# Mutating a minibinder against condensin subunit Smc

The target is condensin subunit Smc, a chromosome segregation protein from unclassified Candidatus Rokubacteria.

Target sequence: MEATIQAEPAASPFEQARQAVAAVEREEAEARHGLALLDWQEEQLCAAVRRGVEKAAKREEMARQKAEQWRVVREVRERLHAARRSYEELQRHAVELQYAIRREERAVAQWQRQVKNTEEQLARWQRLLAEAQSRLEQAQRELGRLTGFAAGPVP

Starting binder: SDFEGVTPEELAEEAAEAKELFASDDDKKVAQIVWKEVKAYFKLAATSDDPEAIRKKRKRTNRMNSRLYELKPEAARLVEAKVEEEAQ

In silico complex, binder last:
């Protein structure tokens, strides 16, 4: 089946599923309307046969037509049931995704807290390192001044 | 039968309506009014999930059509023609 008869932006999966159900609902109504017509015609035919103005053999053709129409109604109802089940499956899937989203939002918040805590600790260590480096440089300069050598690496 | 389960007041009202309707000499006008009721039955049968409502409407419509056949058979034939046209 091709959906090219509509120039609109792509309908959502929910909209597509609802449209599919509505289309089959219209088909079912049309099939039931046809059956009601055949039922009415059969009743009038039976009355005409009783009055003697119509052939009894025509009842066989009417019965065949009704049997065929009942088959059509049954087939459309099966398709309607299937279309409704597909829509229900989409609804259940959406609910499952909503729960998954909430779960992942909580996980993201947890990791954001861990990242922030780690960044704060890193900043503390960087300050301590910078202070130690400053003290080392001061000591190296002082040693160089006392010995007359350039401050070099200590072994 | 189509007449069971209907109050005497309802039957009297239906008979009075039929008497006024069938008093017209215009068979086409009478047939159109009856056809409107038959179409309403087909629509109810196609769309309703209430089997009792469908059954009541069918019985009422059958009573009207039976009276039509007895009193104005040419109008009844016009209704039959409209049903046949709808079936196509």
């Amino acid at each position: 089946m091709e959906a090219t008869i509509q120039a609109e932006p792509a309908a959502s999966p929910f909209e597509q599923a609802r449209q599919a159900v509505a289309a089959v609902e219209r088909e079912e109504a049309e099939a039931r309307h046809g059956l009601a017509l055949l039922d009415w015609q059969e009743e009038q035919l039976c009355a005409a046969v009783r009055r003697g103005v119509e052939k009894a053999a025509k009842r066989e053709e009417m019965a065949r037509q009704k049997a065929e129409q009942w088959r059509v109604v049954r087939e459309v109802r099966e398709r309607l049931h299937a279309a409704r089940r597909s829509y229900e499956e989409l609804q259940r899937h959406a609910v499952e995704l909503q729960y998954a989203i909430r779960r992942e939002e909580r996980a993201v918040a947890q990791w954001q807290r861990q990242v922030k805590n780690t960044e704060e600790q890193l900043a503390r260590w960087q300050r301590l390192l910078a202070e130690a480096q400053s003290r080392l440089e001061q000591a190296q300069r002082e040693l160089g001044r006392l010995t007359g050598f350039a401050a070099g690496p200590v072994p | 039968s189509d007449f069971e389960g209907v109050t005497p007041e309802e039957l009297a009202e239906e008979a009075a309506e039929a008497k006024e309707l069938f008093a017209s000499d215009d068979d086409k006008k009478v047939a159109q009014i009856v056809w409107k009721e038959v179409k309403a039955y087909f629509k109810l049968a196609a769309t309703s999930d209430d089997p009792e409502a469908i059954r009541k409407k069918r019985k009422r419509t059958n009573r009207m059509n039976s009276r039509l056949y007895e009193l104005k058979p040419e109008a009844a034939r016009l209704v039959e023609a409209k049903v046949e046209e709808e079936a196509q």

All structures and changes in binding described here are computed predictions, not measurements.

## V83->I

What does V83->I do to complex formation?

Complex formation is predicted to be disfavoured. In the binder's fourth helix, V83 rests against the target's W40 and Q41, whereas isoleucine keeps only W40. Binder N62 gains contact with W40, but the longer side chain at 83 seems a poorer fit. The starting design remains the baseline.

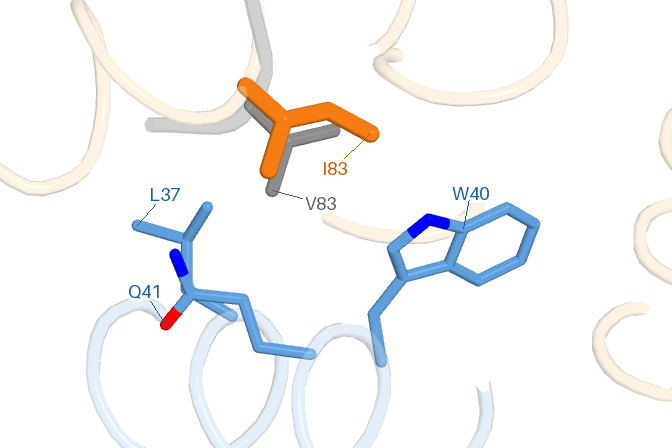
V83->I beside target L37, W40 and Q41, with the old side chain gray, the new one orange and target residues blue. The close-ups each come from a single predicted structure, whose polar contacts are dashed; only those that persist from model to model count as bonds in the text.

## Y69->W

Does Y69->W raise, lower or preserve binding?

It raises predicted binding. Y69, in the binder's third helix, lies against target R51, while tryptophan only grazes target Q44. Elsewhere, binder Y41 gains contact with target A36. The larger ring may help indirectly, since its own contacts do not explain the gain. W69 joins the baseline.

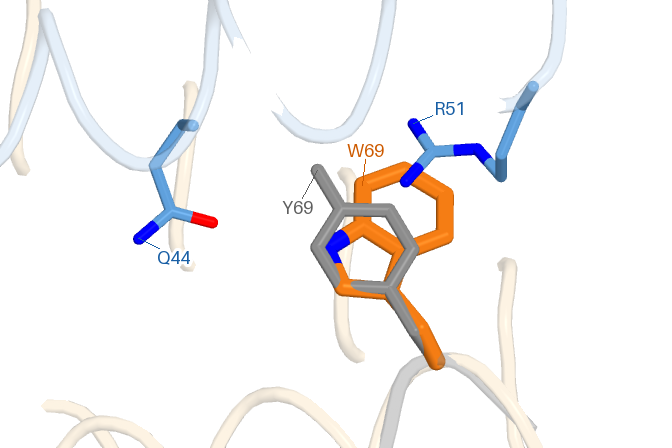
Y69->W with target Q44 and R51.

## A46->H + E86->D

How would A46->H + E86->D change engagement with the target?

It greatly weakens predicted engagement, leaving no reliable placement for the binder. A46, in the second helix, nestles against target A29, R32 and H33, and binder E86 hydrogen-bonds to H33 and touches L37. Histidine could crowd the first site and aspartate fall short at the second, but their effects cannot be separated. Neither is kept.

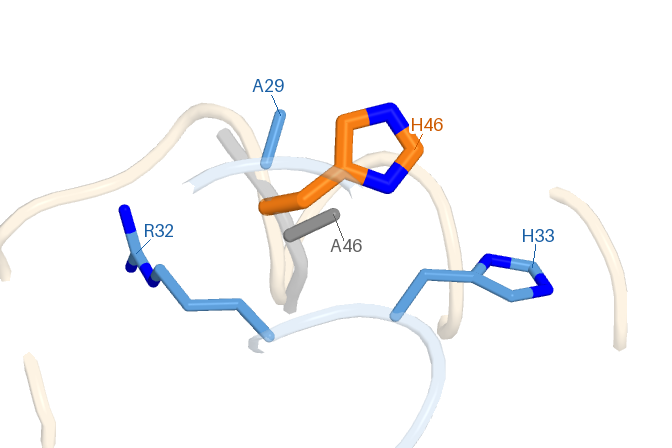
A46->H with target A29, R32 and H33.

## A15->I + L71->A

Is A15->I + L71->A an upgrade?

No, it is predicted to be more of a sidegrade. These positions, in the binder's first and third helices, make no lasting target contact before or after. Binder D2 no longer sits near the like-charged target E43, without evident benefit. The baseline stands.

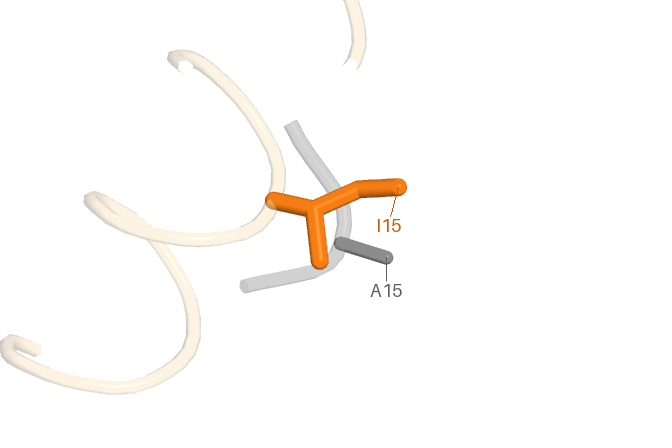
A15->I, with no target residue close enough to draw.

## A45->V + N65->D

Would A45->V + N65->D favour complex formation?

The model strongly disfavours it and cannot place the binder with confidence. Binder A45 hydrogen-bonds through its backbone to target R32, while binder N65 touches target W40 and hydrogen-bonds to Q44. Branched valine may be awkward in the helix, or aspartate may bring unwelcome charge beside the target's aromatic ring. Both are dropped.

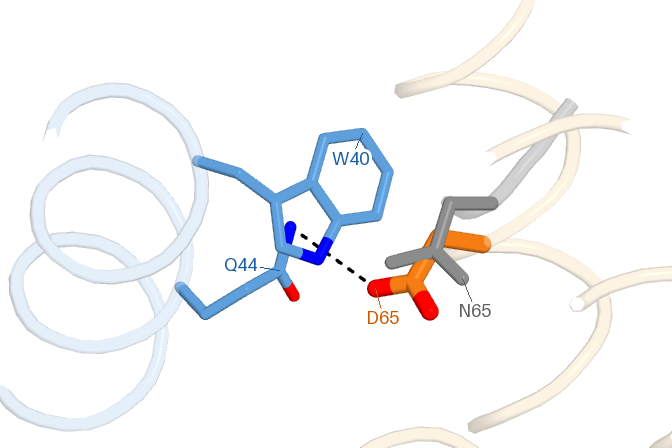
N65->D with target W40 and Q44.

## F42->V + E80->D

Does binding rise, fall or hold with F42->V + E80->D?

It is predicted to fall. The ring of binder F42 spans target H33, A36, L37 and W40, and valine no longer reaches W40. Shortening binder E80 removes a faint touch on target Q44. Binder N62 gains a hydrogen bond to target E43, but binder Y41, A45 and A46 each lose a contact. Losing the ring is a plausible, though unisolated, cause. The baseline stays.

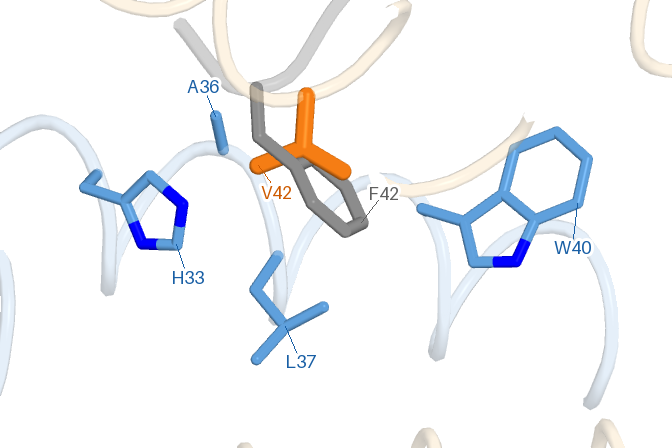
F42->V with target H33, A36, L37 and W40.

## A46->T

How would A46->T affect the binder's engagement?

It weakens engagement in the model. Threonine keeps alanine's contact with target A29 and the backbone hydrogen bond to R32, but loses the snug fit against R32 and H33. A new hydrogen bond from binder N62 to target Q44 does not compensate. Together with the histidine trial, this suggests little room at 46, and alanine stays.

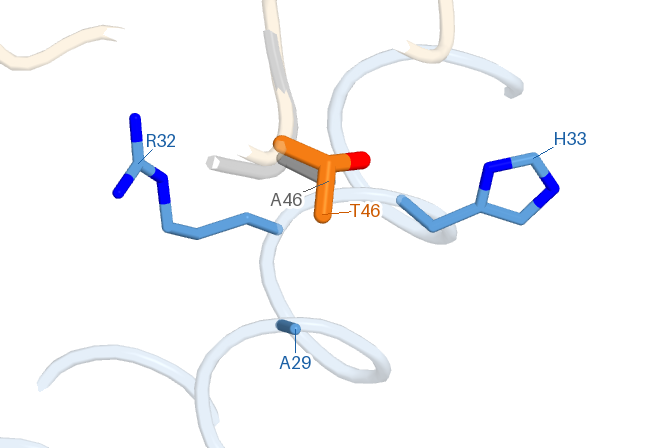
A46->T with target A29, R32 and H33.

## Y41->Q + E80->D

Does Y41->Q + E80->D count as an upgrade?

No, it is a large predicted downgrade, with no dependable arrangement of the complex. Binder Y41 covers target A36 and W40 with a flat ring that flexible, polar glutamine may be unable to replace. However, E80->D, at the edge of target Q44, has now appeared in two losing pairs and could share the blame. Neither carries forward.

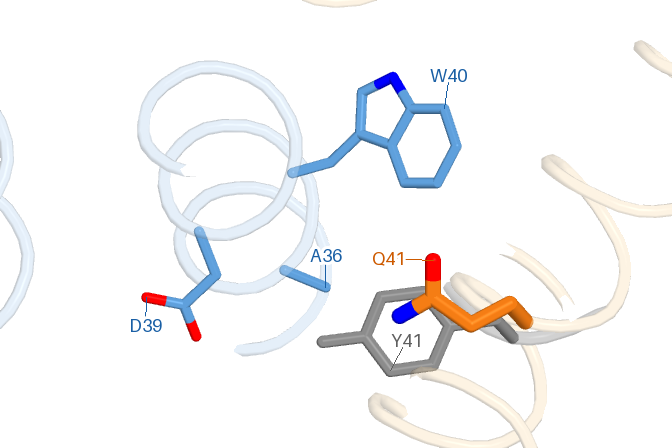
Y41->Q with target A36, D39 and W40.

## Y41->F + E86->A

What is the outlook for complex formation with Y41->F + E86->A?

It is predicted to be strongly disfavoured, and the binder's position becomes uncertain. Phenylalanine removes only the hydroxyl from the ring facing target A36 and W40. Alanine removes the carboxylate that hydrogen-bonds to target H33, along with much of the side chain touching L37. The trial cannot show which matters, and both are discarded.

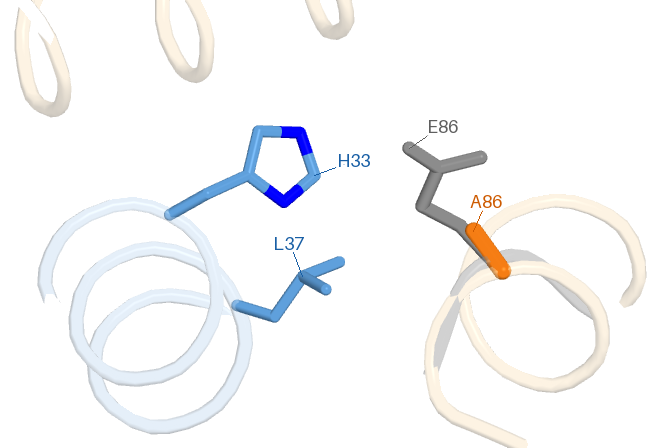
E86->A with target H33 and L37.

## A45->Y + T47->D

Does A45->Y + T47->D raise, lower or preserve binding?

It sharply lowers predicted binding. Binder Y45 retains the backbone bond to target R32 and adds contact with L35, A36 and D39, while D47 loses threonine's light touch on R32. Binder Y41 and R58 gain polar links to D39, but Y41 leaves target A36 and binder A46 leaves target A29. The bulky ring may disturb its neighbours' fit despite adding contacts. The baseline is unchanged.

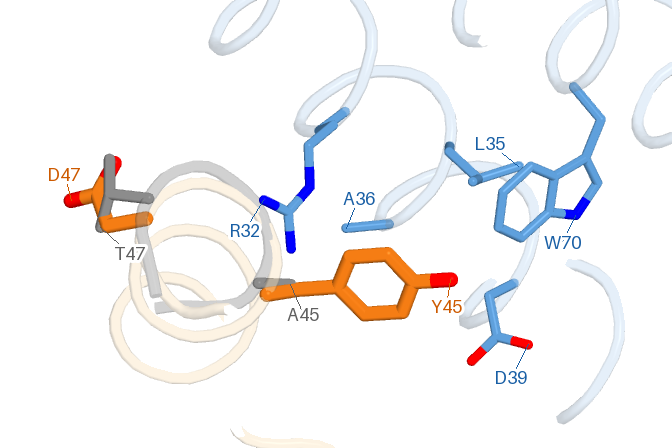
A45->Y + T47->D with target R32, L35, A36, D39 and W70.

## N62->F + N65->A

How would N62->F + N65->A change engagement?

It strengthens predicted engagement. In the binder's third helix, N62 only skims target W40, E43 and Q44, whereas phenylalanine settles against D39, W40 and E43. Alanine at 65 keeps contact with W40 but gives up the hydrogen bond to Q44, which binder W69 now makes. Binder Y41 trades its W40 contact for a hydrogen bond to D39, and binder R58 forms a salt bridge with D39.

A more nonpolar surface around the target's tryptophan probably helps, though neither mutation can be credited alone. Both enter the baseline.

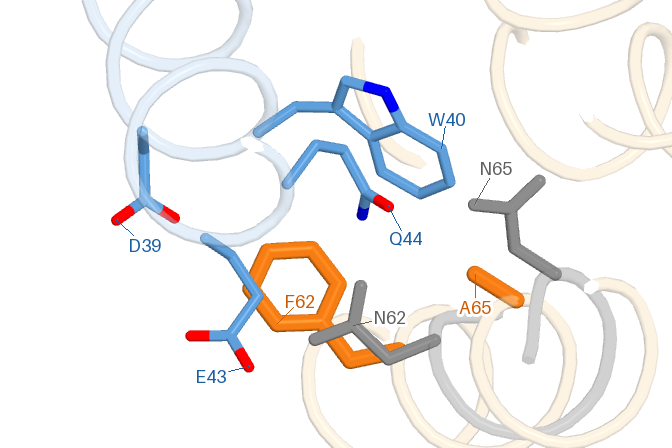
N62->F + N65->A with target D39, W40, E43 and Q44.

## A45->E + V83->M

Is A45->E + V83->M an upgrade?

No, the prediction is a severe downgrade. Binder E45 replaces the backbone bond to target R32 with a salt bridge, and binder M83 touches target A36, L37 and W40 but not Q41. The binder shifts: F62 and W69 gain contacts, while Y41 loses target A36 and D39, and F42 loses L37. The longer side chains may force a poorer overall fit. Neither is retained.

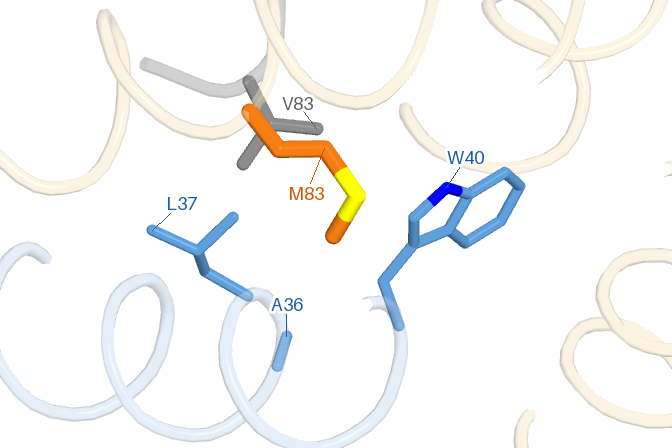
V83->M with target A36, L37 and W40, the old binder laid onto the new pose.

## E84->A

What does E84->A mean for complex formation?

It is predicted to leave complex formation about the same. Neither glutamate nor alanine at this position in the binder's fourth helix makes steady target contact, so the charge seems dispensable. The baseline keeps E84.

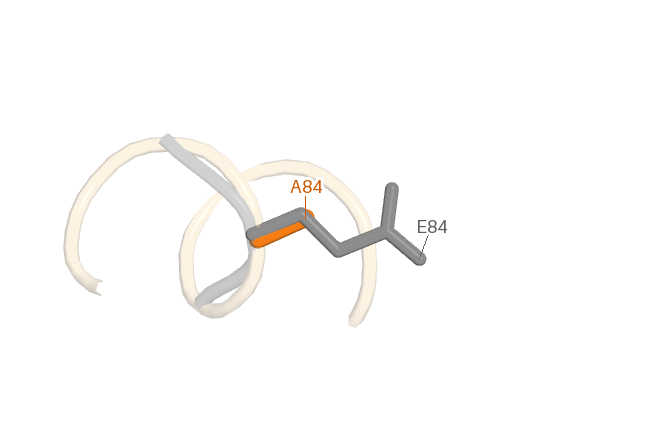
E84->A, with no target residue near enough to show.

## V83->Q + E86->S

Does binding rise, fall or hold with V83->Q + E86->S?

It roughly holds in the prediction. Binder Q83 keeps valine's contacts with target W40 and Q41 and adds a hydrogen bond to W40, while binder S86 lets go of target H33 and L37. Binder E80 exchanges its links to W40 and Q44 for a salt bridge with target R51. These changes may cancel or may each matter little. The baseline stands.

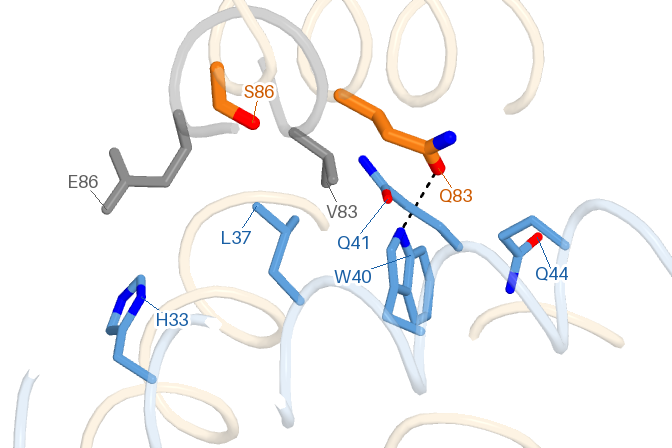
V83->Q + E86->S with target H33, L37, W40, Q41 and Q44.

## E86->N

How would E86->N alter engagement?

It leaves predicted engagement essentially unchanged. The shorter, neutral asparagine only brushes target H33, losing the hydrogen bond and the contact with L37. On this baseline, glutamate's contacts apparently contribute little. The mutation is not adopted.

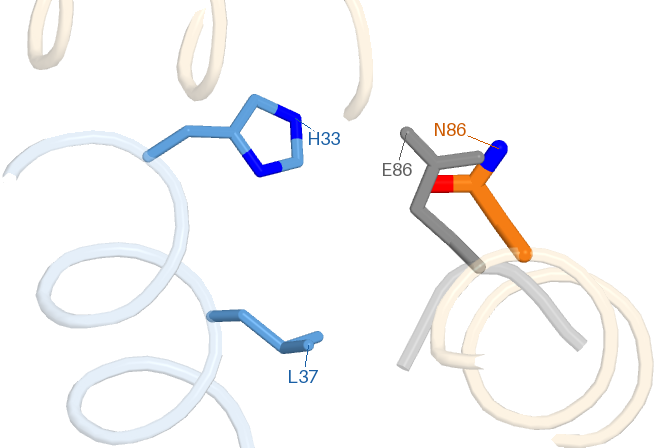
E86->N with target H33 and L37.

## T47->N + E86->S

Would T47->N + E86->S be an upgrade?

No, it is a predicted sidegrade. Binder T47 just reaches target R32, and asparagine is similarly marginal against A29 and R32. Serine at 86 again loses target H33 and L37, suggesting that both positions are peripheral here. The baseline stays.

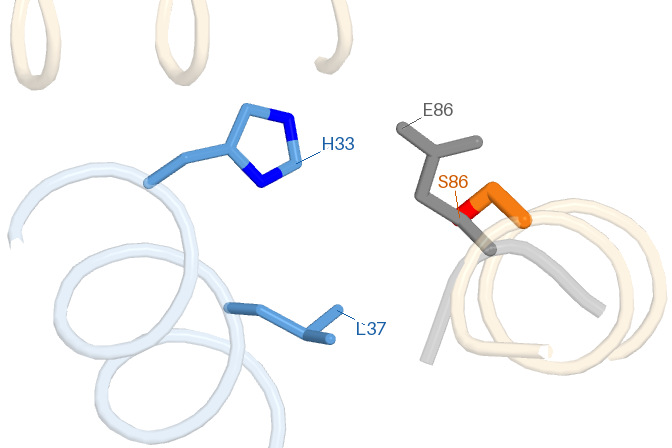
E86->S with target H33 and L37.

## Y41->F

Does Y41->F raise, lower or preserve binding?

It preserves predicted binding, and the baseline keeps tyrosine. Phenylalanine still lies against target A36 but cannot hydrogen-bond to D39, so the hydroxyl appears optional. The earlier collapse with Y41->F + E86->A may reflect the combination, alanine itself, or the older baseline without F62 and A65.

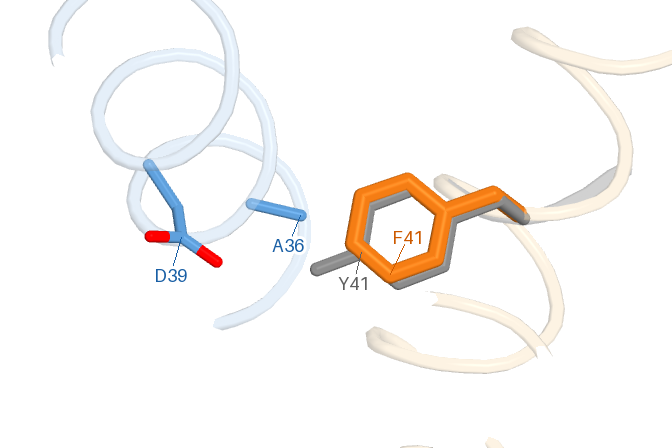
Y41->F with target A36 and D39.

## What this target wants from a binder

The best design carries Y69->W + N62->F + N65->A and is predicted to bind far better than the starting binder.

Final sequence: SDFEGVTPEELAEEAAEAKELFASDDDKKVAQIVWKEVKAYFKLAATSDDPEAIRKKRKRTFRMASRLWELKPEAARLVEAKVEEEAQ

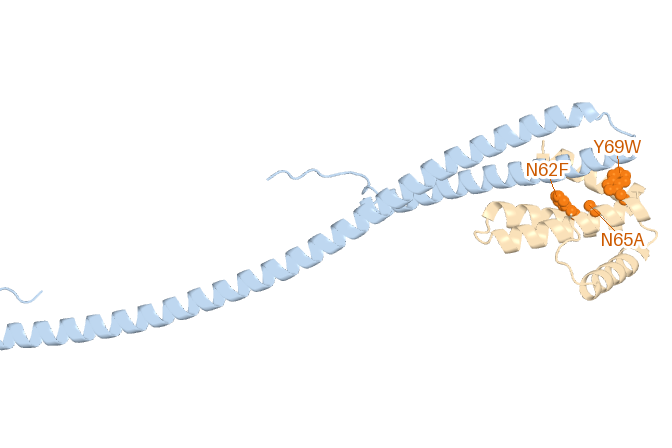
The final complex, with the target pale blue, the binder pale orange and side chains that differ from the start as orange spheres.

The predictions favour a largely nonpolar surface around target W40, supplied by binder V38, F42, T61, F62, A65 and V83. They favour aromatic rings at binder 42 and 62, the latter tested only together with alanine at 65. Tryptophan is preferred to tyrosine at 69, where it finally hydrogen-bonds to target Q44 and lies against R51. Either tyrosine or phenylalanine serves at binder 41, over target A36.

Near target A29, R32 and H33, the predictions favour small residues: binder A45 and A46 sit close and, with S48, offer backbone hydrogen bonds to R32. Every trial enlarging either alanine fares worse, although only A46->T is tested alone. At binder 83, valine and glutamine, which keep contact with both W40 and Q41, appear acceptable, while isoleucine is disfavoured.

Binder R58 pairs with target D39, and binder E80 reaches W40 and Q44. Both pairs that shorten E80 fare worse, whereas E86 tolerates asparagine or serine in the final design. Above all, the predictions argue against adding bulk or a salt bridge at the expense of the close fit along the binder's second helix.